# Fitting a helical minibinder to the surface of a CUB domain

A surface made of β-strands and loops poses an awkward chemical problem, because nonpolar side chains lie among amides, hydroxyls and exposed backbone. A binder has to cover the nonpolar groups while replacing the hydrogen bonds that the polar ones lose when water is displaced. The target here, a CUB domain-containing protein from Euteleostomi, presents such a surface to a 93-residue minibinder built from two helices. All structures and binding outcomes described below are a model's predictions, and none is an experimental measurement.

Target sequence: MNHCWCLFYILVPCFSNFTAPMGTVLSPDYPEGYGNNLNCVWLIISEPGSRIHLAFNDFDLEPPYDFLTVRDGDQSEATMLGRFSGAEVPSHLTSNSNILQLEFQADHSMSGRGFNITYSSEQTISYLKIYLY

Starting binder sequence: GQLSPGEQEEKEEKERERVLRNIRAQKRNAKRMYKMAMGNIESQMQEFMENVAPGLGPEKTQMVMQEFQQEQQMLHEAYQMLMQKLNQQEAQQ

Modelled complex:
């Protein structure tokens, strides 16, 4: 195989913003298996004042090398909510801010099924902005 | 050791059952999260209509209500897309 295609695989589908009020985040090739040399970042972005809920539907990462890290907030003020590996499905998570970051790291080891996460936003509609316009 | 034809069929059926349970769990979680999110919007609409709208004119009240309705529509469409995909995956088993 030509090594040039490793960059193409890494660049395609490993960064996405999710702005819908609910949806699904999947690891690459879920449930067939995610592969190696992955460093993926997904952002779930809701309206200011909203919170984001995560429900894990399935979770299977290869310990001790592969991790999903969930952070609450923008990069400069993000707080880690958890760092997960193994086959135990994580508990539901809720943010305090309107941005969640999911960072998935998989190295040059065996891979698992990956994960399947449903998210939804707890919307808080700010009518003051509309009211004052 | 290599599995007999009967043991292989049993293993494959157990795997299909596991996948179906996971899809159905995904549908239950999505439905629960949708109901919670829609209920939150409806509660905010009720609070607005009871406590804020009387102090506004009809034009501003209508503008705020349109924003709530747009959020409900976006949530509904996101939910419908997710459920359509899950129903398709379930039918493929």
């Amino acid at each position: 195989m030509n090594h040039c295609w490793c960059l193409f695989y890494i660049l395609v589908p490993c960064f996405s913003n999710f702005t819908a009020p609910m949806g699904t985040v999947l690891s690459p090739d879920y449930p067939e298996g995610y592969g190696n040399n992955l460093n993926c970042v997904w952002l779930i972005i809701s309206e200011p004042g909203s919170r984001i809920h995560l429900a894990f539907n399935d979770f299977d990462l290869e310990p001790p090398y592969d991790f999903l890290t969930v952070r609450d907030g923008d990069q400069s003020e993000a707080t880690m909510l958890g760092r997960f590996s193994g086959a135990e499905v994580p508990s539901h998570l809720t943010s305090n801010s309107n941005i969640l970051q999911l960072e998935f790291q998989a190295d040059h080891s065996m891979s698992g099924r990956g994960f399947n996460i449903t998210y939804s936003s707890e919307q808080t509609i700010s009518y003051l902005k509309i009211y004052l316009y | 050791g290599q599995l007999s034809p009967g043991e292989q069929e049993e293993k494959e059926e157990k795997e299909r059952e596991r996948v179906l349970r996971n899809i159905r769990a995904q549908k239950r979680n999505a439905k629960r999260m949708y109901k919670m999110a829609m209920g939150n919007i409806e509660s905010q609409m009720q609070e607005f209509m009871e406590n804020v709208a009387p102090g506004l004119g009809p034009e501003k009240t209508q503008m705020v209500m349109q924003e709530f309705q747009q959020e409900q529509q976006m949530l509904h469409e996101a939910y419908q897309m997710l459920m359509q995909k899950l129903n398709q995956q379930e039918a493929q088993q």

In the starting complex, the binder's first helix crosses the target's strands near Ala55, Asn57 and Thr118, while the second passes over target Pro21 and Met22. Both helices also meet the target's C-terminal segment, from Gln123 to Tyr131. Each trial makes one mutation in the best design so far and is judged against that design.

## 1. Glu71 to Lys

Mutating Glu71 to Lys makes the design less likely to bind, by the model. The glutamate, on the second helix, rests against target Ile125, but the lysine variant cannot be placed reliably on the target. Both side chains have methylene groups to offer an isoleucine, so the charge reversal may be responsible, although no charged partner is evident. Glu71 stays.

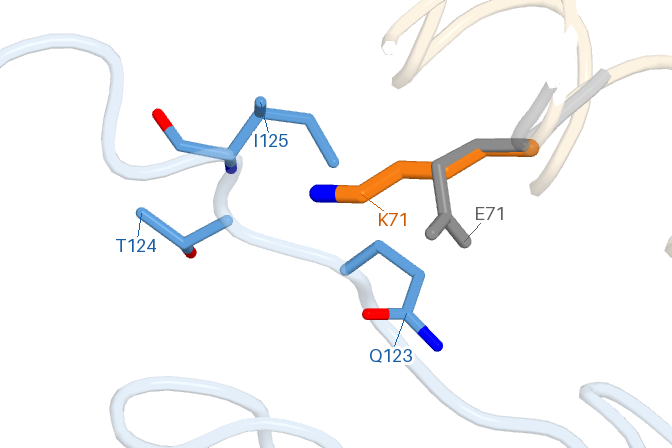
Binder Glu71 to Lys, overlaid on the earlier pose, with the old side chain in gray, the new one in orange and target Gln123, Thr124 and Ile125 in blue. Only one of the repeated predictions is pictured each time, with dashes for its possible hydrogen bonds; a bond that most other predictions lack is treated as absent in the text.

## 2. Leu75 to Tyr

With Leu75 changed to Tyr, the predicted likelihood of binding stays about the same. Leucine, on the second helix, covers target Pro21 and Met22. Tyrosine keeps Pro21, leaves Met22 and hydrogen-bonds to the backbone and side chain of target Ser121. Elsewhere, binder Asn22 gains hydrogen bonds to target Tyr30 and Asn57, while some packing against target Tyr127 and Ile130 disappears. The gains and losses plausibly cancel, and leucine is retained.

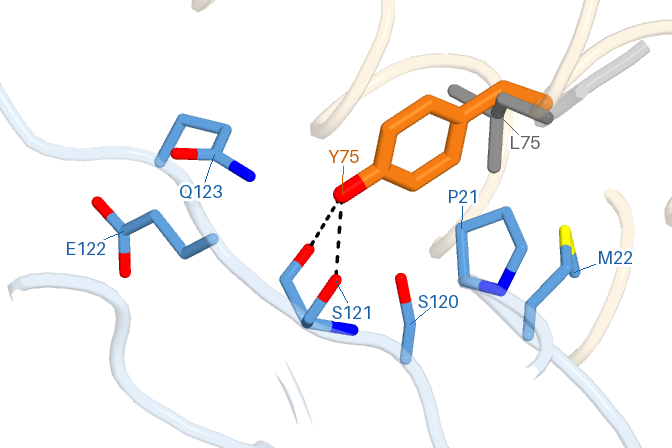
Binder Leu75 to Tyr, beside target Pro21, Met22 and Ser120 through Gln123.

## 3. Gln44 to Met

The model rates Gln44 to Met as less likely to bind. From the first helix, glutamine hydrogen-bonds to the backbone of target Gln123 and Ile125, whereas the methionine variant has no dependable position. Methionine has a similar reach but lacks the amide, which suggests that this loop needs a partner for its backbone polar groups. The mutation is dropped.

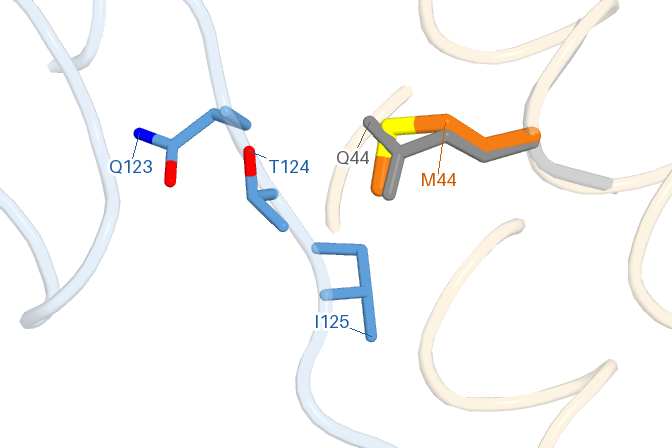
Binder Gln44 to Met, superimposed on the earlier pose near target Gln123, Thr124 and Ile125.

## 4. Lys60 to Leu

Changing Lys60 to Leu lowers the modelled likelihood of binding. The lysine reaches from the second helix to hydrogen-bond with the backbone of target Tyr131, and without it the arrangement of the complex is uncertain. A shorter, nonpolar side chain cannot supply that bond, though the loss of charge could also matter. The starting design remains the best design so far.

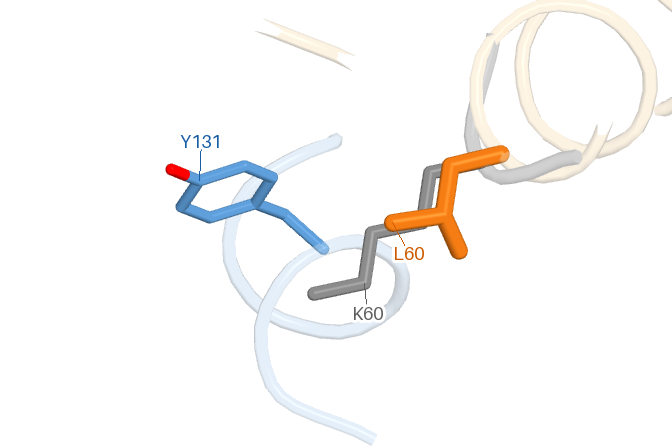
Binder Lys60 to Leu, laid over the earlier pose next to target Tyr131.

## 5. Met36 to Arg

Met36 to Arg gives a design that the model finds more likely to bind. Methionine at this first-helix position has no consistent contact with the target, while arginine just grazes target His53 and Glu122. Binder Gln26 and Asn29 also settle against target Asn116 and Ala55, respectively, although the second helix loses some contact with the C-terminal segment. A positive charge near the target glutamate is a reasonable explanation, but so light a contact does not establish it. Arg36 is carried forward.

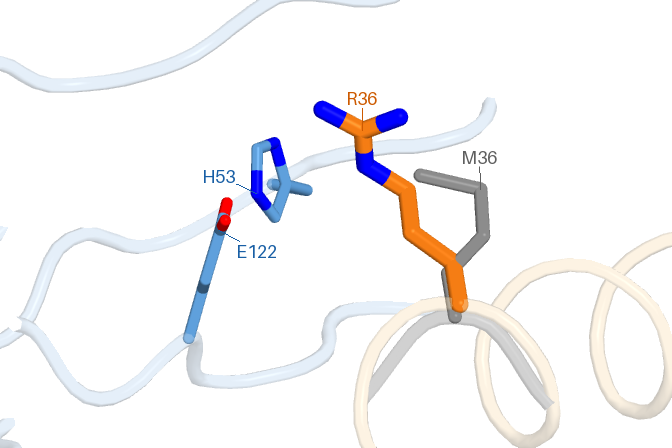
Binder Met36 to Arg, with target His53 and Glu122.

## 6. Leu56 to Phe

After the mutation of Leu56 to Phe, binding is predicted to be far less likely. This first-helix leucine touches target Tyr131 in the starting complex but has no stable contact in the best design so far. The phenylalanine variant yields no trustworthy complex. A larger, rigid ring may be hard to accommodate near the target's C-terminal helix, although the contacts do not explain the size of the drop. Leu56 is kept.

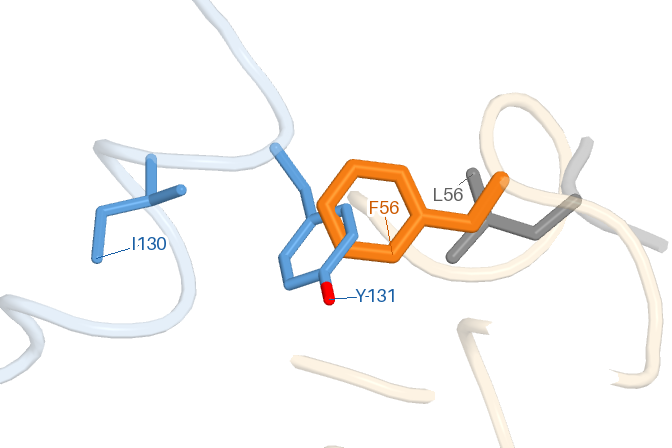
Binder Leu56 to Phe, overlaid on the earlier pose beside target Ile130 and Tyr131.

## 7. Ala78 to Ser

Ala78 to Ser raises the likelihood of binding in the model. Alanine, on the second helix, lies against target Pro21 and Met22. Serine stays against Met22 and adds a hydrogen bond to its backbone. Along the same helix, binder Val64 now meets target Tyr127, and binder Phe68 and Glu71 meet target Ile125, while some packing against target Asn116 and Thr124 is lost. A small hydroxyl probably suits this spot because it can satisfy a backbone group with little added bulk. Ser78 joins Arg36 in the best design so far.

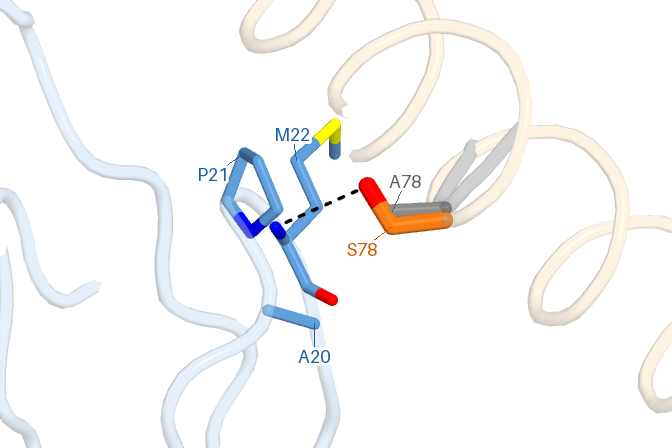
Binder Ala78 to Ser, alongside target Ala20, Pro21 and Met22.

## 8. Asn29 to Asp

Mutating Asn29 to Asp leaves the design far less likely to bind, according to the model. The first-helix asparagine hydrogen-bonds to target Asn57, which aspartate only brushes. The two side chains are nearly the same shape, so the cause is probably chemical: aspartate has no amide hydrogen to donate, and its charge is costly to remove from water. Asn29 remains.

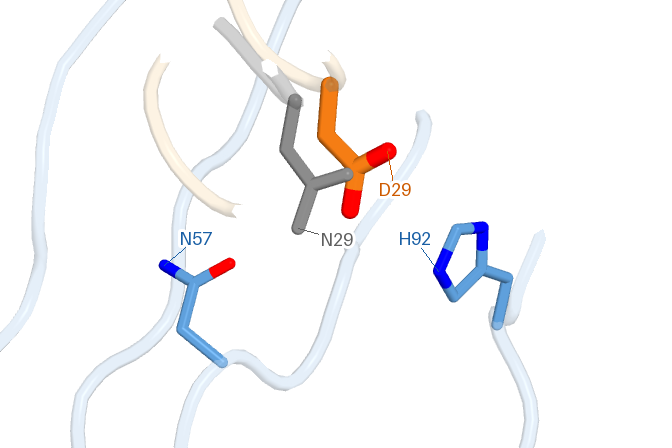
Binder Asn29 to Asp, with target Asn57 and His92.

## 9. Met33 to Tyr

The Met33 to Tyr variant is computed to be much less likely to bind. Methionine extends from the first helix across a patch of target strands that includes His53, Ala55, Thr118, Tyr119 and Ser120. With tyrosine, the model cannot settle on a binding geometry. A flexible chain can presumably follow this surface in a way that a bulky ring cannot. The mutation is discarded.

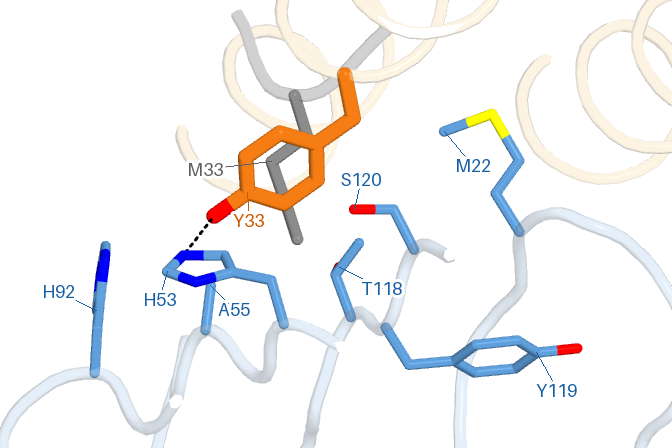
Binder Met33 to Tyr, among target Met22, His53, Ala55, His92 and Thr118 through Ser120.

## 10. Ala25 to Val

With Ala25 mutated to Val, the design becomes more likely to bind, by the model. Alanine makes no lasting contact from its place on the first helix, whereas valine reaches target Asn57. The neighbouring binder Gln26 also regains its packing against target Asn116. The extra methyl groups seem to fill space beside the hydrogen bond between binder Asn29 and target Asn57. Val25 is carried forward with Arg36 and Ser78.

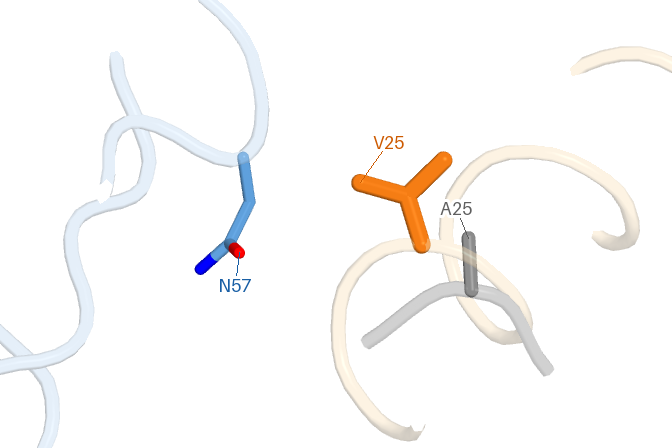
Binder Ala25 to Val, next to target Asn57.

## 11. Ala37 to Tyr

Ala37 to Tyr reduces the predicted chance of binding. The alanine, on the first helix, only skims target Ser121. Tyrosine lies against target Pro21, Ser121 and Glu122 and hydrogen-bonds to the backbone of Ser121 and Gln123. However, binder Asn40 loses its bond to the backbone of target Gln123, and binder Ser78 loses its bond to that of target Met22. The ring appears to make its contacts at the expense of existing ones, and Ala37 stays.

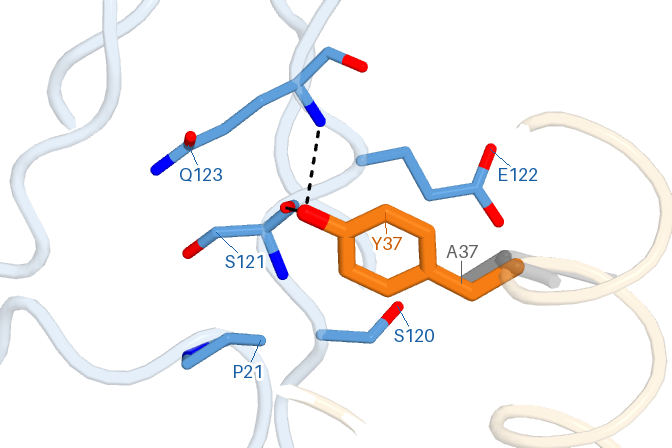
Binder Ala37 to Tyr, with target Pro21 and Ser120 through Gln123.

## 12. Met33 to Val

The model finds Met33 to Val about as likely to bind as the best design so far. Valine keeps target His53 and Ser120 and picks up Met22, but gives up Leu54, Ala55, Thr118 and Tyr119. Binder Arg36 now rests against target Glu122, while binder Ser78 loses its hydrogen bond. Taken with the tyrosine trial, this suggests that position 33 tolerates a smaller aliphatic group much better than a large aromatic one. Methionine is retained.

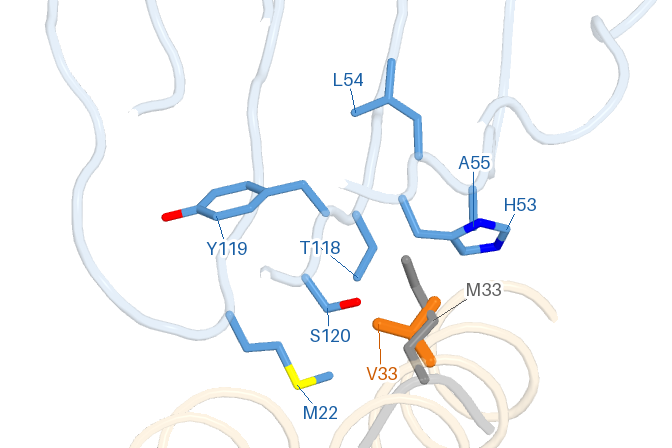
Binder Met33 to Val, facing target Met22, His53 through Ala55 and Thr118 through Ser120.

## 13. Ser78 to Ala

Returning Ser78 to Ala makes binding far less likely in the model. Serine touches target Met22 and bonds to its backbone, and removing the hydroxyl leaves no reliably placed complex. This supports the preference seen in trial 7, but the hydrogen bond is unlikely to be the whole reason. The Val33 variant loses that bond at no evident cost, and earlier designs with Ala78 do adopt a defined pose. Ser78 is kept.

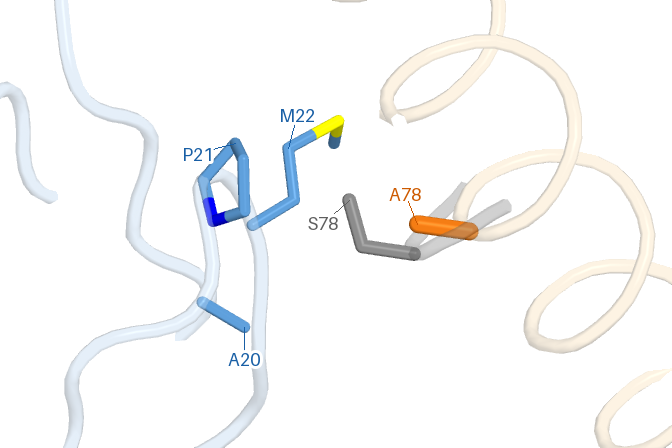
Binder Ser78 to Ala, superimposed on the earlier pose by target Ala20, Pro21 and Met22.

## 14. Leu75 to Val

Shortening Leu75 to Val produces a design that is less likely to bind, by the model. Leucine spans target Pro21 and Met22, but valine reaches only Pro21. Binder Ser78 also loses its hydrogen bond, although binder Leu82 now touches target Met22 and binder Arg36 meets target Glu122. Since tyrosine is tolerated here without touching Met22, the likelier problem is valine's short reach or its β-branching, which suits a helix less well. Leu75 remains.

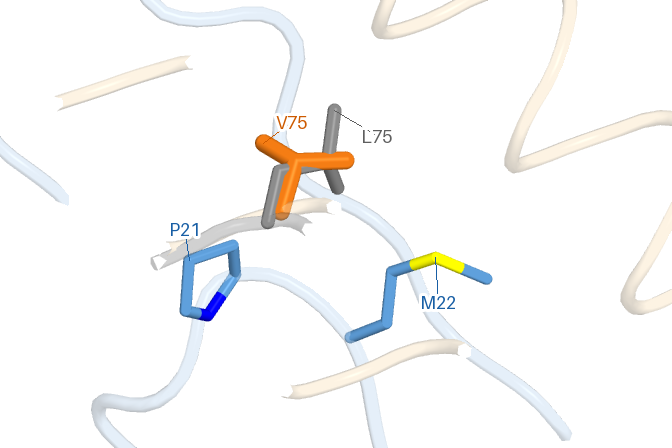
Binder Leu75 to Val, beside target Pro21 and Met22.

## 15. Val52 to Ile

Val52 to Ile leaves the modelled likelihood of binding essentially unchanged. Either side chain sits against target Tyr127 from the first helix, and no other contact changes. The aromatic ring seems equally well served by both branched hydrocarbons, so the best design so far keeps valine.

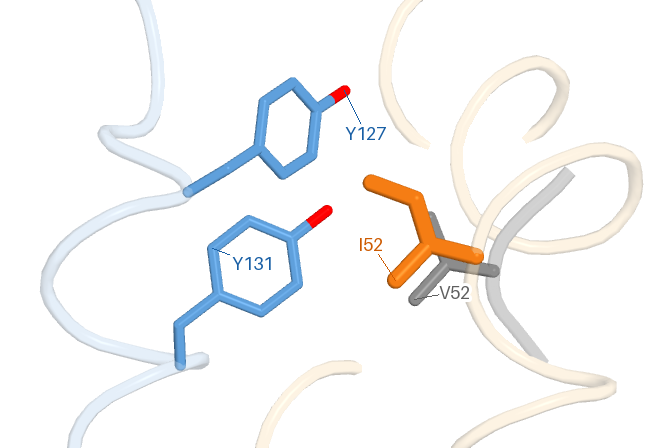
Binder Val52 to Ile, with target Tyr127 and Tyr131.

## 16. Leu56 to Gln

With Leu56 changed to Gln, the design is predicted to be about as likely to bind as before. In the best design so far, leucine is again in contact with target Tyr131, and glutamine preserves that contact. Set beside the phenylalanine result, obtained in an earlier design, this suggests that size and flexibility matter more here than hydrophobicity. The mutation is not adopted.

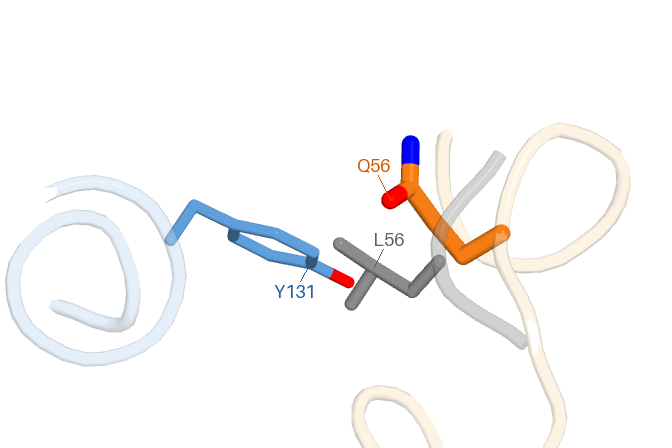
Binder Leu56 to Gln, next to target Tyr131.

## The resulting design

The best design overall carries Ala25 to Val, Met36 to Arg and Ala78 to Ser. The model rates it far more likely to bind than the starting design and predicts its interface with confidence.

Final binder sequence: GQLSPGEQEEKEEKERERVLRNIRVQKRNAKRMYKRAMGNIESQMQEFMENVAPGLGPEKTQMVMQEFQQEQQMLHESYQMLMQKLNQQEAQQ

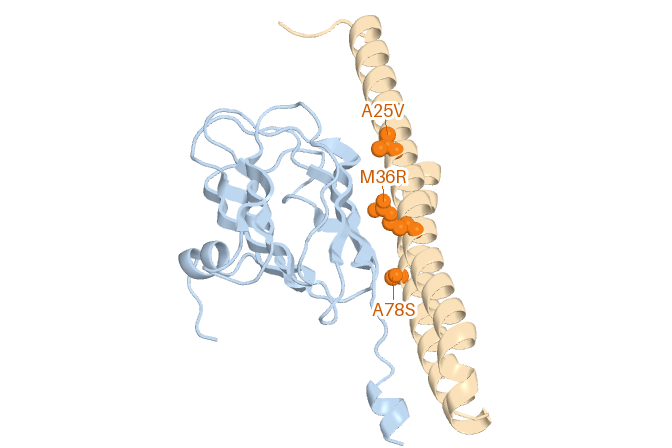
The whole final complex, with the target in pale blue, the binder in pale orange and the side chains that differ from the start as orange spheres.

## What this target wants from a binder

Over the target's strands, the predictions favor neutral amides flanked by aliphatic groups. Binder Asn22, Gln26 and Asn29 supply hydrogen bonds around target Tyr30, Asn57 and Asn116, with binder Val25 adding nonpolar contact. Position 33 accepts methionine or valine, and a long, positive side chain is favored at position 36, near target His53 and Glu122.

Around target Pro21 and Met22, the favored arrangement is a small hydroxyl at binder position 78, surrounded by binder Tyr34, Met74, Leu75 and Tyr79. Along the target's C-terminal segment, binder Asn40 and Gln44 engage the backbone, while nonpolar binder residues including Ile41, Phe48, Val52, Val64 and Phe68 cover target Ile125, Tyr127 and Ile130.

The predictions disfavor aromatic rings at binder positions 33, 37 and 56, aspartate at 29, methionine at 44, leucine at 60, lysine at 71, valine at 75 and alanine at 78. On the whole, they favor modest additions that leave the amide hydrogen bonds of the first helix in place.